# A two-helix minibinder against an HU family DNA-binding protein

The site has just one tryptophan, and so does the whole target. It sits in a strand, a broad aromatic surface among neighbors that include several arginines and lysines. The target is an HU family DNA-binding protein from Parabacteroides, and the sequence used may be one domain of it.

Target sequence: MNKVQLAHRLAKRLHITDHDSIGYLNALSEEVGMILASGETITIQNFGVFAPWHQTARPGRNPKDGSPHDVPARTSVKFKPGKLMLERLNQLTKVTGRNNIK

That tryptophan is W53. The binder was an 80-residue minibinder with two main helices joined by a loop.

Starting binder sequence: SSSSSMSPEELRKLLEDMEIPLAVQIFIVAEIIDWMEKNSGEIDPEERERLEAFKKILVELLDEIEAALAEIDAADDSSG

The two are predicted to dock like this:
């Protein structure tokens, strides 16, 4: 699913126009990027936590020949799902996909 | 038995209550993956791959919700 398809589905659910839905998604995307670039976490209660994670440079090996090769500093993002989100997903599997067929 | 303790209306509400949060979660995960790609020179590819796999699971669940809602709508129409 791409952004335009998601915007259309949200617009139908929220009873707003596709144009307004795209505008809200763009604004959310900009805010997410700014928060992560500042080194801050994004916490959405009952959904999860997105945390930037900066790894310092460390010793390593060149994978081609095994010679010493420093691993440069790098940035990642870690996601941890919230308990309520996991519980709702488990309820869904009980009453839909697997249960509806048999 | 076709009858259960959960009515079609109760099941519909459960599925609809999950649909919007799941769609928002898919969008947020997708935007974070896109952010990582734009900053990819120093991004851990294993973490990116984990998020892409997680996003795929969420999309599959959303498709299952929509299919279940369509089955409820079809049954509700035939019951009159």

Replacements were tried one after another, each on the best design so far, called the parent. All structures, and all statements about better or poorer binding, came from a structure prediction model; nothing was measured in a laboratory.

## E47D, E66I and E71D

Three glutamates in the binder's helix 2 were replaced together: E47 and E71 by aspartate, E66 by isoleucine. The mutant ranked level with its parent, the starting design, which was kept. Neither had a reliably predicted placement on the target, so there were no contacts to compare. Aspartate keeps glutamate's negative charge on a shorter side chain, which may be why two of the changes were mild, but the trio cannot be separated.

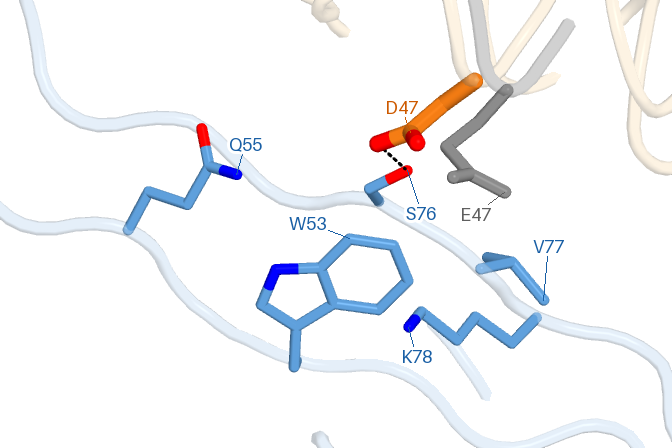
Close-up of E47D, with the old side chain in gray, the new one in orange and target residues W53, Q55, S76, V77 and K78 in blue. In every panel, a dashed line is a polar contact in that particular model; the text goes by what most predictions agree on, which may be fewer bonds.

## E31A

In helix 1, E31 was cut back to alanine, losing its charge and most of its side chain. This mutant was predicted to bind neither better nor worse, and the parent stayed. With the placement still uncertain, the model could not show what the glutamate had been doing. The result suggests only that its carboxylate was not essential in this background.

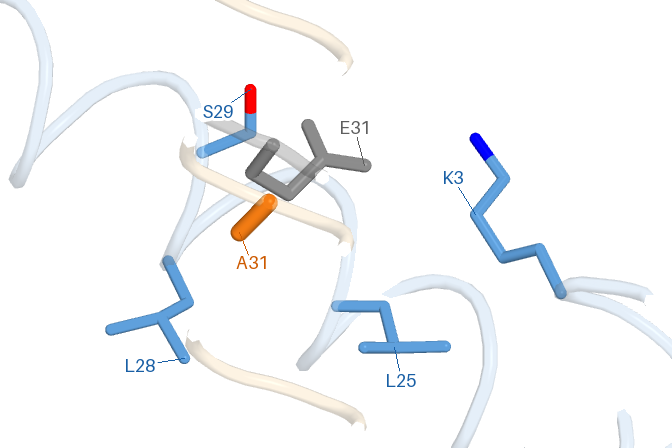
Close-up of E31A, with target residues K3, L25, L28 and S29.

## E66W

E66, in helix 2, was replaced by tryptophan, exchanging a charged side chain for a large aromatic one. The ranking did not move, so the glutamate was retained. Such a drastic change with so little effect hints that this position was tolerant, though no dependable contacts were available to test the idea.

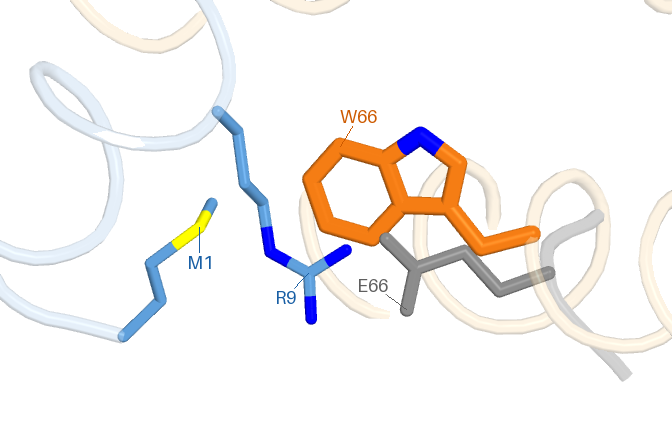
Close-up of E66W, with target residues M1 and R9.

## I32M

I32, in the middle of helix 1, became methionine, another hydrophobic residue but a longer and more flexible one. It was a poorer predicted binder than the parent, and I32 was kept. The change in shape may have mattered, since greasy character was preserved. Without a trustworthy placement, that remains a guess.

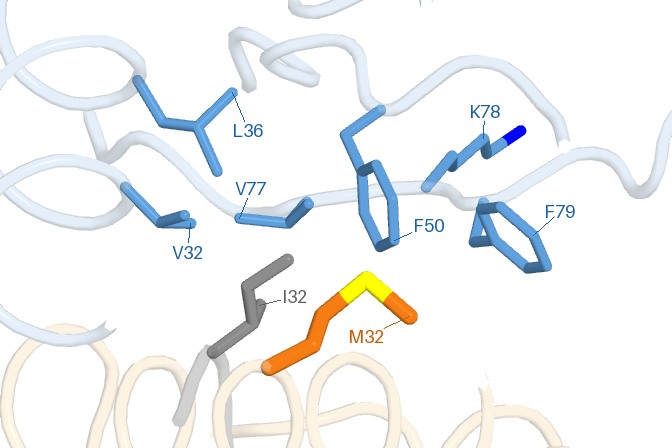
Close-up of I32M, with target residues V32, L36, F50, V77, K78 and F79.

## E31R

Position 31 was changed again, this time to arginine, reversing the charge and lengthening the side chain. The mutant ranked lower, and the parent was unchanged. Alanine had been tolerated here, so the trouble probably lay in what arginine added, its size or its positive charge, rather than in the loss of glutamate alone. The contacts were too uncertain to choose between them.

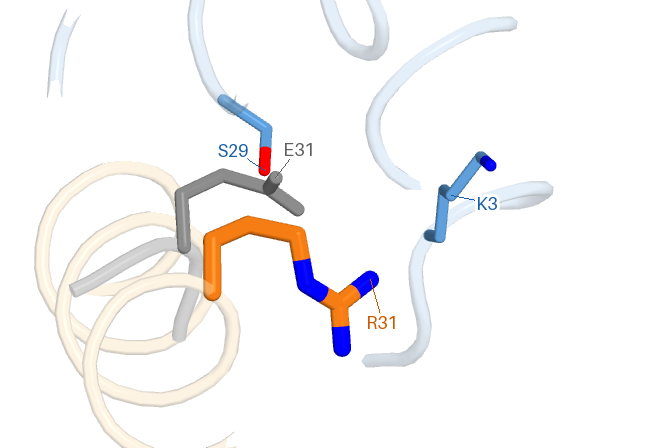
Close-up of E31R, with target residues K3 and S29.

## L15Q

Near the start of helix 1, L15 was replaced by glutamine, putting a polar amide where there had been a hydrophobic side chain. This replacement was predicted to destabilize the complex, and leucine stayed. A likely reason is that the site preferred a greasy residue, whether facing the target or the binder's own core; the model could not say which.

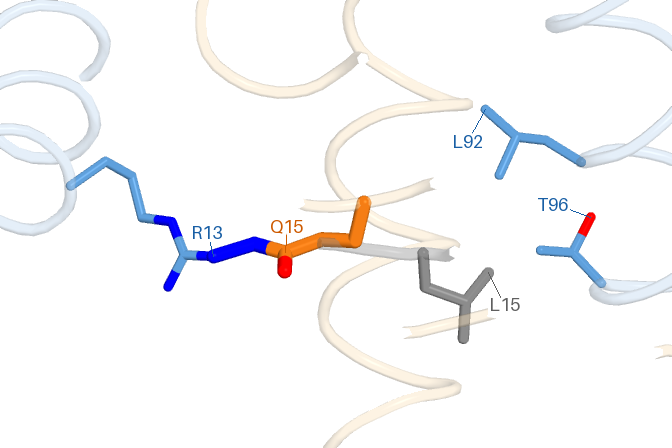
Close-up of L15Q, with target residues R13, L92 and T96.

## E42D

E42, in the loop between the helices, was shortened to aspartate. Parent and mutant were predicted to bind equally well, and E42 was kept. The negative charge survived the change, which may explain the small effect, but no reliable contacts backed this up.

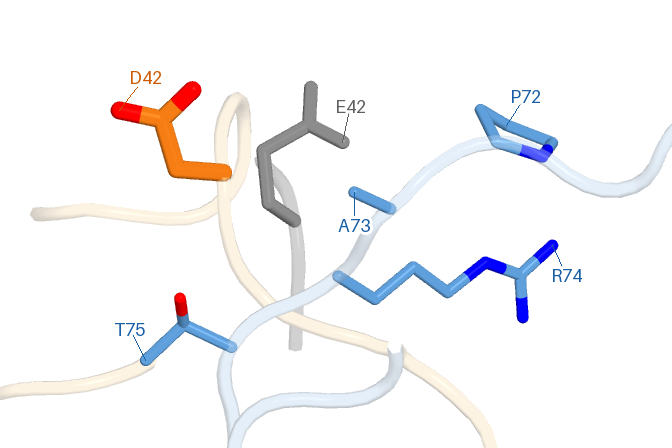
Close-up of E42D, with target residues P72, A73, R74 and T75.

## I20Q, A23F and E66Q

This mutant carried two changes in helix 1, I20 to glutamine and A23 to phenylalanine, and one in helix 2, E66 to glutamine. It ranked below the parent, which was retained. Glutamine put polarity in place of a hydrophobic side chain at position 20, while phenylalanine added much bulk at position 23. Either could have done harm, but the three were never separated and the placement was unclear.

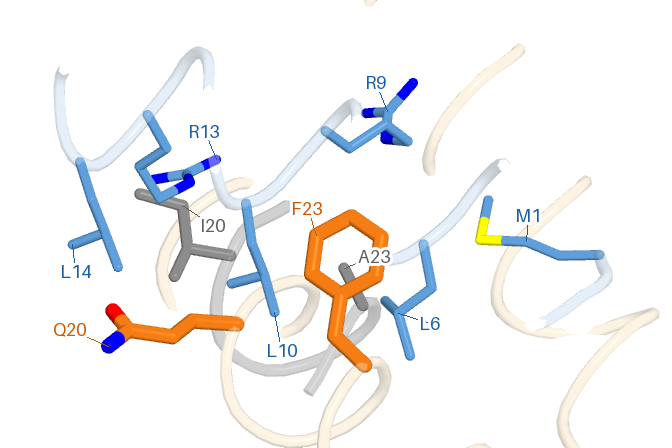
Close-up of I20Q and A23F, with target residues M1, L6, R9, L10, R13 and L14.

## E19L, E31D and E42D

Three acidic positions changed together: E19 to leucine and E31 to aspartate in helix 1, and E42 to aspartate in the loop. The combination was a poorer predicted binder, so none of it was carried forward. E42D alone had made no difference, which turns suspicion toward the other two. Only E19L removed a charge, but no contacts were available to confirm it as the cause.

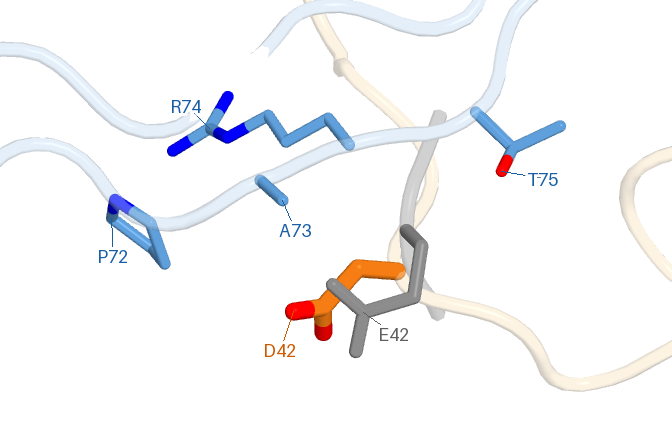
Close-up of E42D in this triple mutant, with target residues P72, A73, R74 and T75.

## N39Q

At the end of helix 1, N39 was replaced by glutamine, which has the same amide on a side chain one carbon longer. The mutant ranked higher and became the new parent. It also had a placement clear enough to read, with the binder's Q39 resting against the target's T75. The extra length may have helped it reach that threonine, although the starting design offered no reliable contacts for comparison.

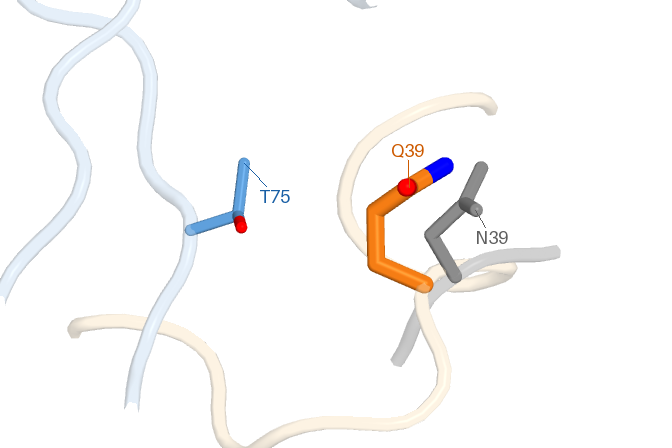
Close-up of N39Q, with target residue T75.

## W35F

W35, in helix 1, was replaced by phenylalanine, a smaller aromatic residue without the indole NH. The replacement was predicted to destabilize the complex, and W35 stayed. In the parent, its side chain hydrogen-bonded to the backbone of the target's G33 and lay against G33, L36, A37, T75 and V77. The mutant lost its clear placement, so its new contacts could not be read. Phenylalanine cannot make that hydrogen bond, a possible reason for the drop.

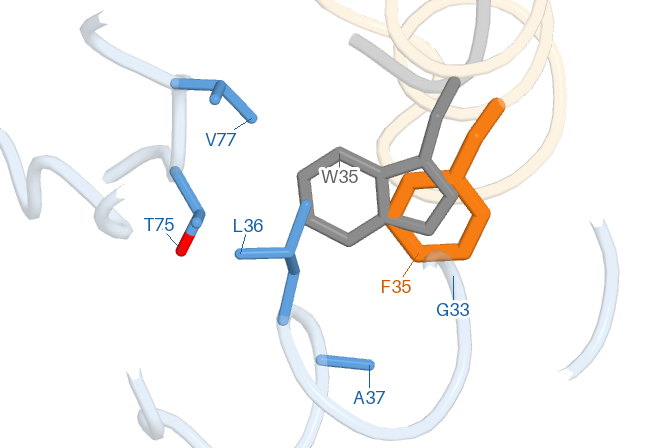
Close-up of W35F, with target residues G33, L36, A37, T75 and V77.

## I32V

Position 32 was revisited with valine, which is one carbon smaller than isoleucine. This time the mutant was a better predicted binder, and V32 joined Q39 in the parent. Both side chains touched the same target residues, L36, F50 and V77, while the binder's F54 lost its contact with M85. The contacts therefore do not explain the gain. A compact side chain may simply have suited this hydrophobic patch, in keeping with the poor result for the longer methionine.

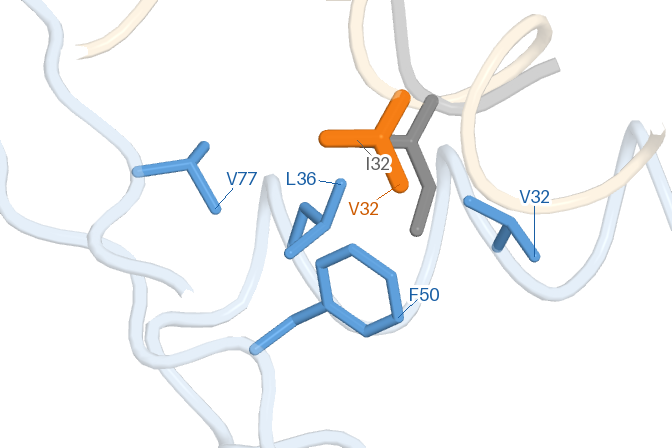
Close-up of I32V, with target residues V32, L36, F50 and V77.

## E31W

E31 was replaced by tryptophan, much larger and uncharged. The mutant ranked far lower, and glutamate was kept. In the parent, E31 hydrogen-bonded to the target's S29 and lay against it; with tryptophan, the binder no longer had a dependable placement. Since alanine had been tolerated earlier, bulk seems a likelier problem than the missing hydrogen bond.

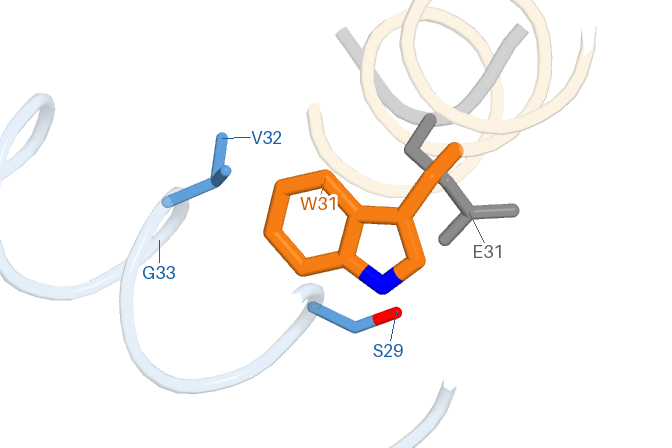
Close-up of E31W, with target residues S29, V32 and G33.

## Q39N, E64A and E71A

Here Q39 at the end of helix 1 went back to asparagine, while E64 and E71 in helix 2 both became alanine. The mutant ranked lower, leaving the parent as it was. N39 no longer held on to T75, as the shorter side chain might suggest. A64 settled against T96, where E64 had only brushed R98, and position 71 had no lasting contact either way. Elsewhere, I20 and V24 lost contact with L10, and E47 lost its salt bridge with K78. The loss cannot be pinned on one replacement.

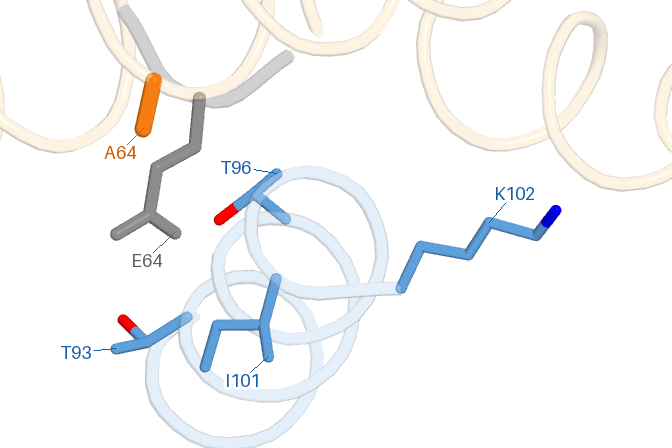
Close-up of E64A, with target residues T93, T96, I101 and K102.

## D17R

In helix 1, D17 was replaced by arginine, turning a negative charge positive. The mutant was predicted to be an equal binder, and the parent was retained. Neither side chain kept a lasting contact with the target, so the position probably lay outside the working interface. Elsewhere, M36 gained contact with S76 while E47 lost its salt bridge with K78, with no net benefit.

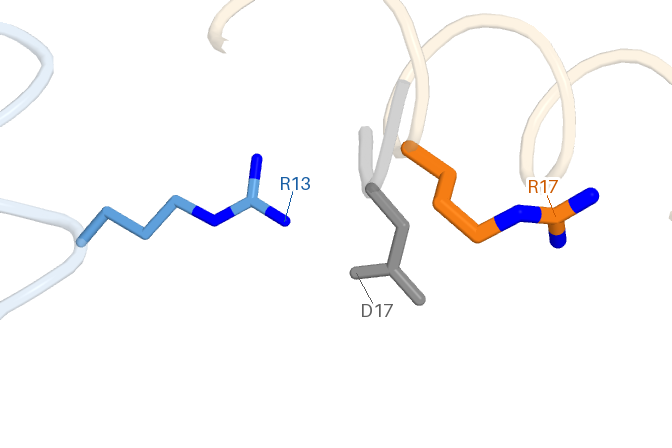
Close-up of D17R, with target residue R13.

## A23L, E42Y and V59E

Three positions changed at once: A23 to leucine in helix 1, E42 to tyrosine in the loop, and V59 to glutamate in helix 2. Together they were predicted to stabilize the complex, and all three passed into the parent. The binder settled in a somewhat different position. A23 had touched M1, whereas L23 lay against R9 and L10. E42 had paired through its backbone with A73 and T75; Y42 instead placed its side chain against R74. E59 only grazed M1, where V59 had no lasting contact.

Around them, E16 formed a salt bridge with R13, and I20 moved from L10 to L14. Contacts from M18 to R88 and the salt bridge from E47 to K78 were lost. Larger side chains at 23 and 42 may have widened the interface, but the credit belongs to the set.

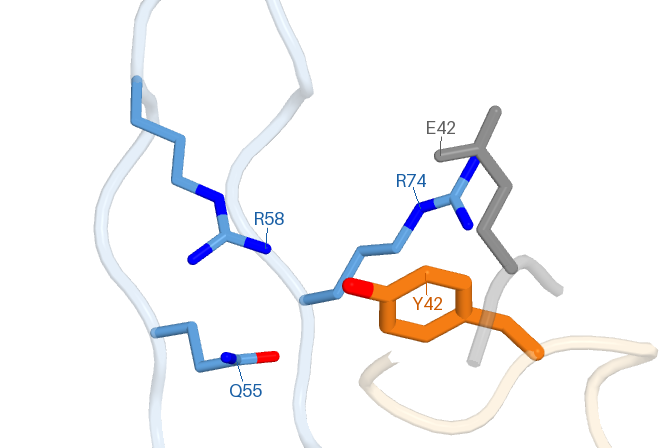
Close-up of E42Y, with the old binder laid onto the new pose and target residues Q55, R58 and R74.

## Q25M

Q25, in helix 1, was replaced by methionine, similar in length but without the polar amide. The mutant ranked far lower, and glutamine stayed. Both side chains rested against the target's F47, so the local contact does not account for the fall. The binder gained contacts from L11 to V95, M18 to R88 and I20 to L10. It lost the E16 salt bridge with R13, E47's contact with K78, and a hydrogen bond from R50's side chain to the backbone of F79. Losing polarity at position 25 may have contributed.

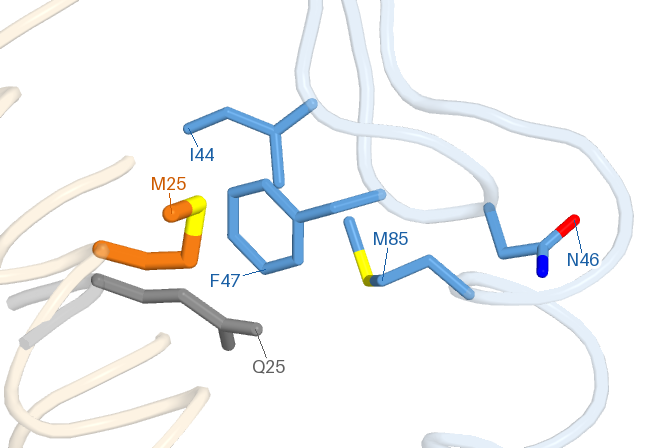
Close-up of Q25M, with target residues I44, N46, F47 and M85.

## W35F, with L23, Y42 and E59 in place

The same replacement of W35 by phenylalanine was made in the newer parent. Now the mutant ranked higher, and F35 was carried forward. It gave up the hydrogen bond to the backbone of G33 but still lay against G33, L36 and A37. R50 also lost its hydrogen bond to the backbone of F79. These losses do not explain an improvement. The likeliest reading is that the value of tryptophan depended on the surrounding sequence and binder placement, both of which had changed since the first attempt.

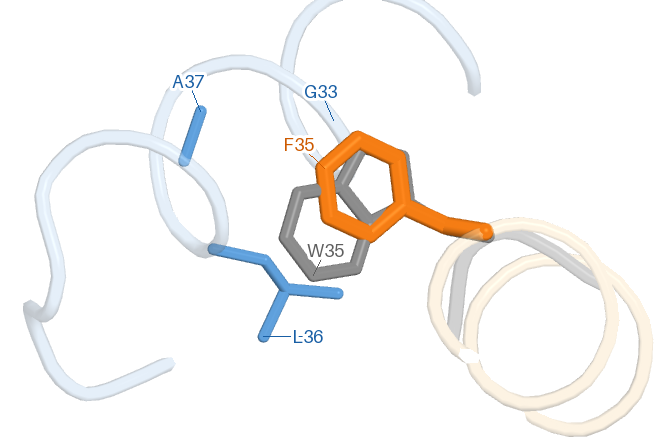
Close-up of W35F, with target residues G33, L36 and A37.

## I43V

I43, in the loop, was trimmed by one carbon to valine. The mutant ranked far lower, and isoleucine was kept. I43 had rested against V77, a contact that V43 did not maintain, perhaps because its side chain was shorter. Y42 also lost its hydrogen bond to Q55 and its contact with S76, and M36 let go of S76. New contacts from L11 to V95, V29 to F50 and F35 to V77 did not make up the difference.

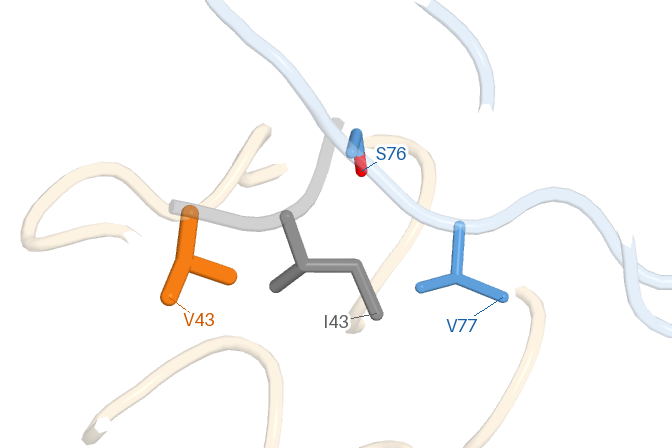
Close-up of I43V, with target residues S76 and V77.

## The best design

The best design was the second W35F mutant. It carried A23L, V32 in place of I32, W35F, N39Q, E42Y and V59E, and ranked far higher than the starting design, with a clearly predicted interface.

Final binder sequence: SSSSSMSPEELRKLLEDMEIPLLVQIFIVAEVIDFMEKQSGYIDPEERERLEAFKKILEELLDEIEAALAEIDAADDSSG

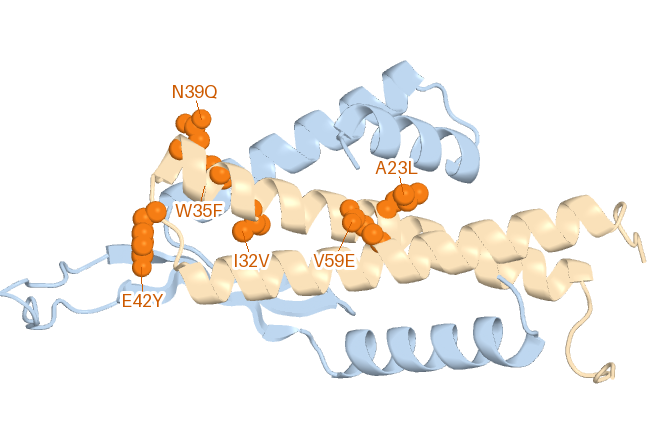
The whole final complex, with the target in pale blue, the binder in pale orange and the side chains that differ from the start as orange spheres.

## What this target wants from a binder

The predictions favor a hydrophobic face on helix 1. In the final model, L23 met L6, R9 and L10; F27 met K3, L6, L25, L28 and S29; V32 met L36, F50 and V77; and F35 met G33, L36 and A37. Position 32 favored compact valine over isoleucine, and methionine did poorly. Position 35 favored an aromatic residue, the only kind tried, but the choice between tryptophan and phenylalanine depended on the background. Leucine at 23 came with two other changes, so its own worth is unproven.

The loop needs a close fit to the strand holding T75, S76 and V77. I43 is best kept, since even valine fared far worse. Y42 touched Q55, R74, T75 and S76, although its benefit was never isolated. D44 hydrogen-bonded to Q55 and lay against W53, the site's lone tryptophan, but was never varied.

Polar and charged residues seem useful in selected places. Q25 is worth keeping beside F47. Glutamates at 16 and 19 suit the target's R13 in charge, though neither was tested alone. At 31, glutamate met S29 and alanine was tolerated early on, but arginine and tryptophan were not. E66 paired with R9 in the final model, yet tryptophan there had cost nothing in the starting design, so that pairing may be dispensable. Glutamine at 39 helped when introduced, although it was not among the final model's contacts.

Helix 2 supplied a second greasy surface, with F54 against F47, F79, P81 and M85, and L58, L61 and I65 further along. None of these four was varied, so their importance is inferred from the model alone. The predictions advise against bulky replacements at 31, a polar one at 15, and trimming I43.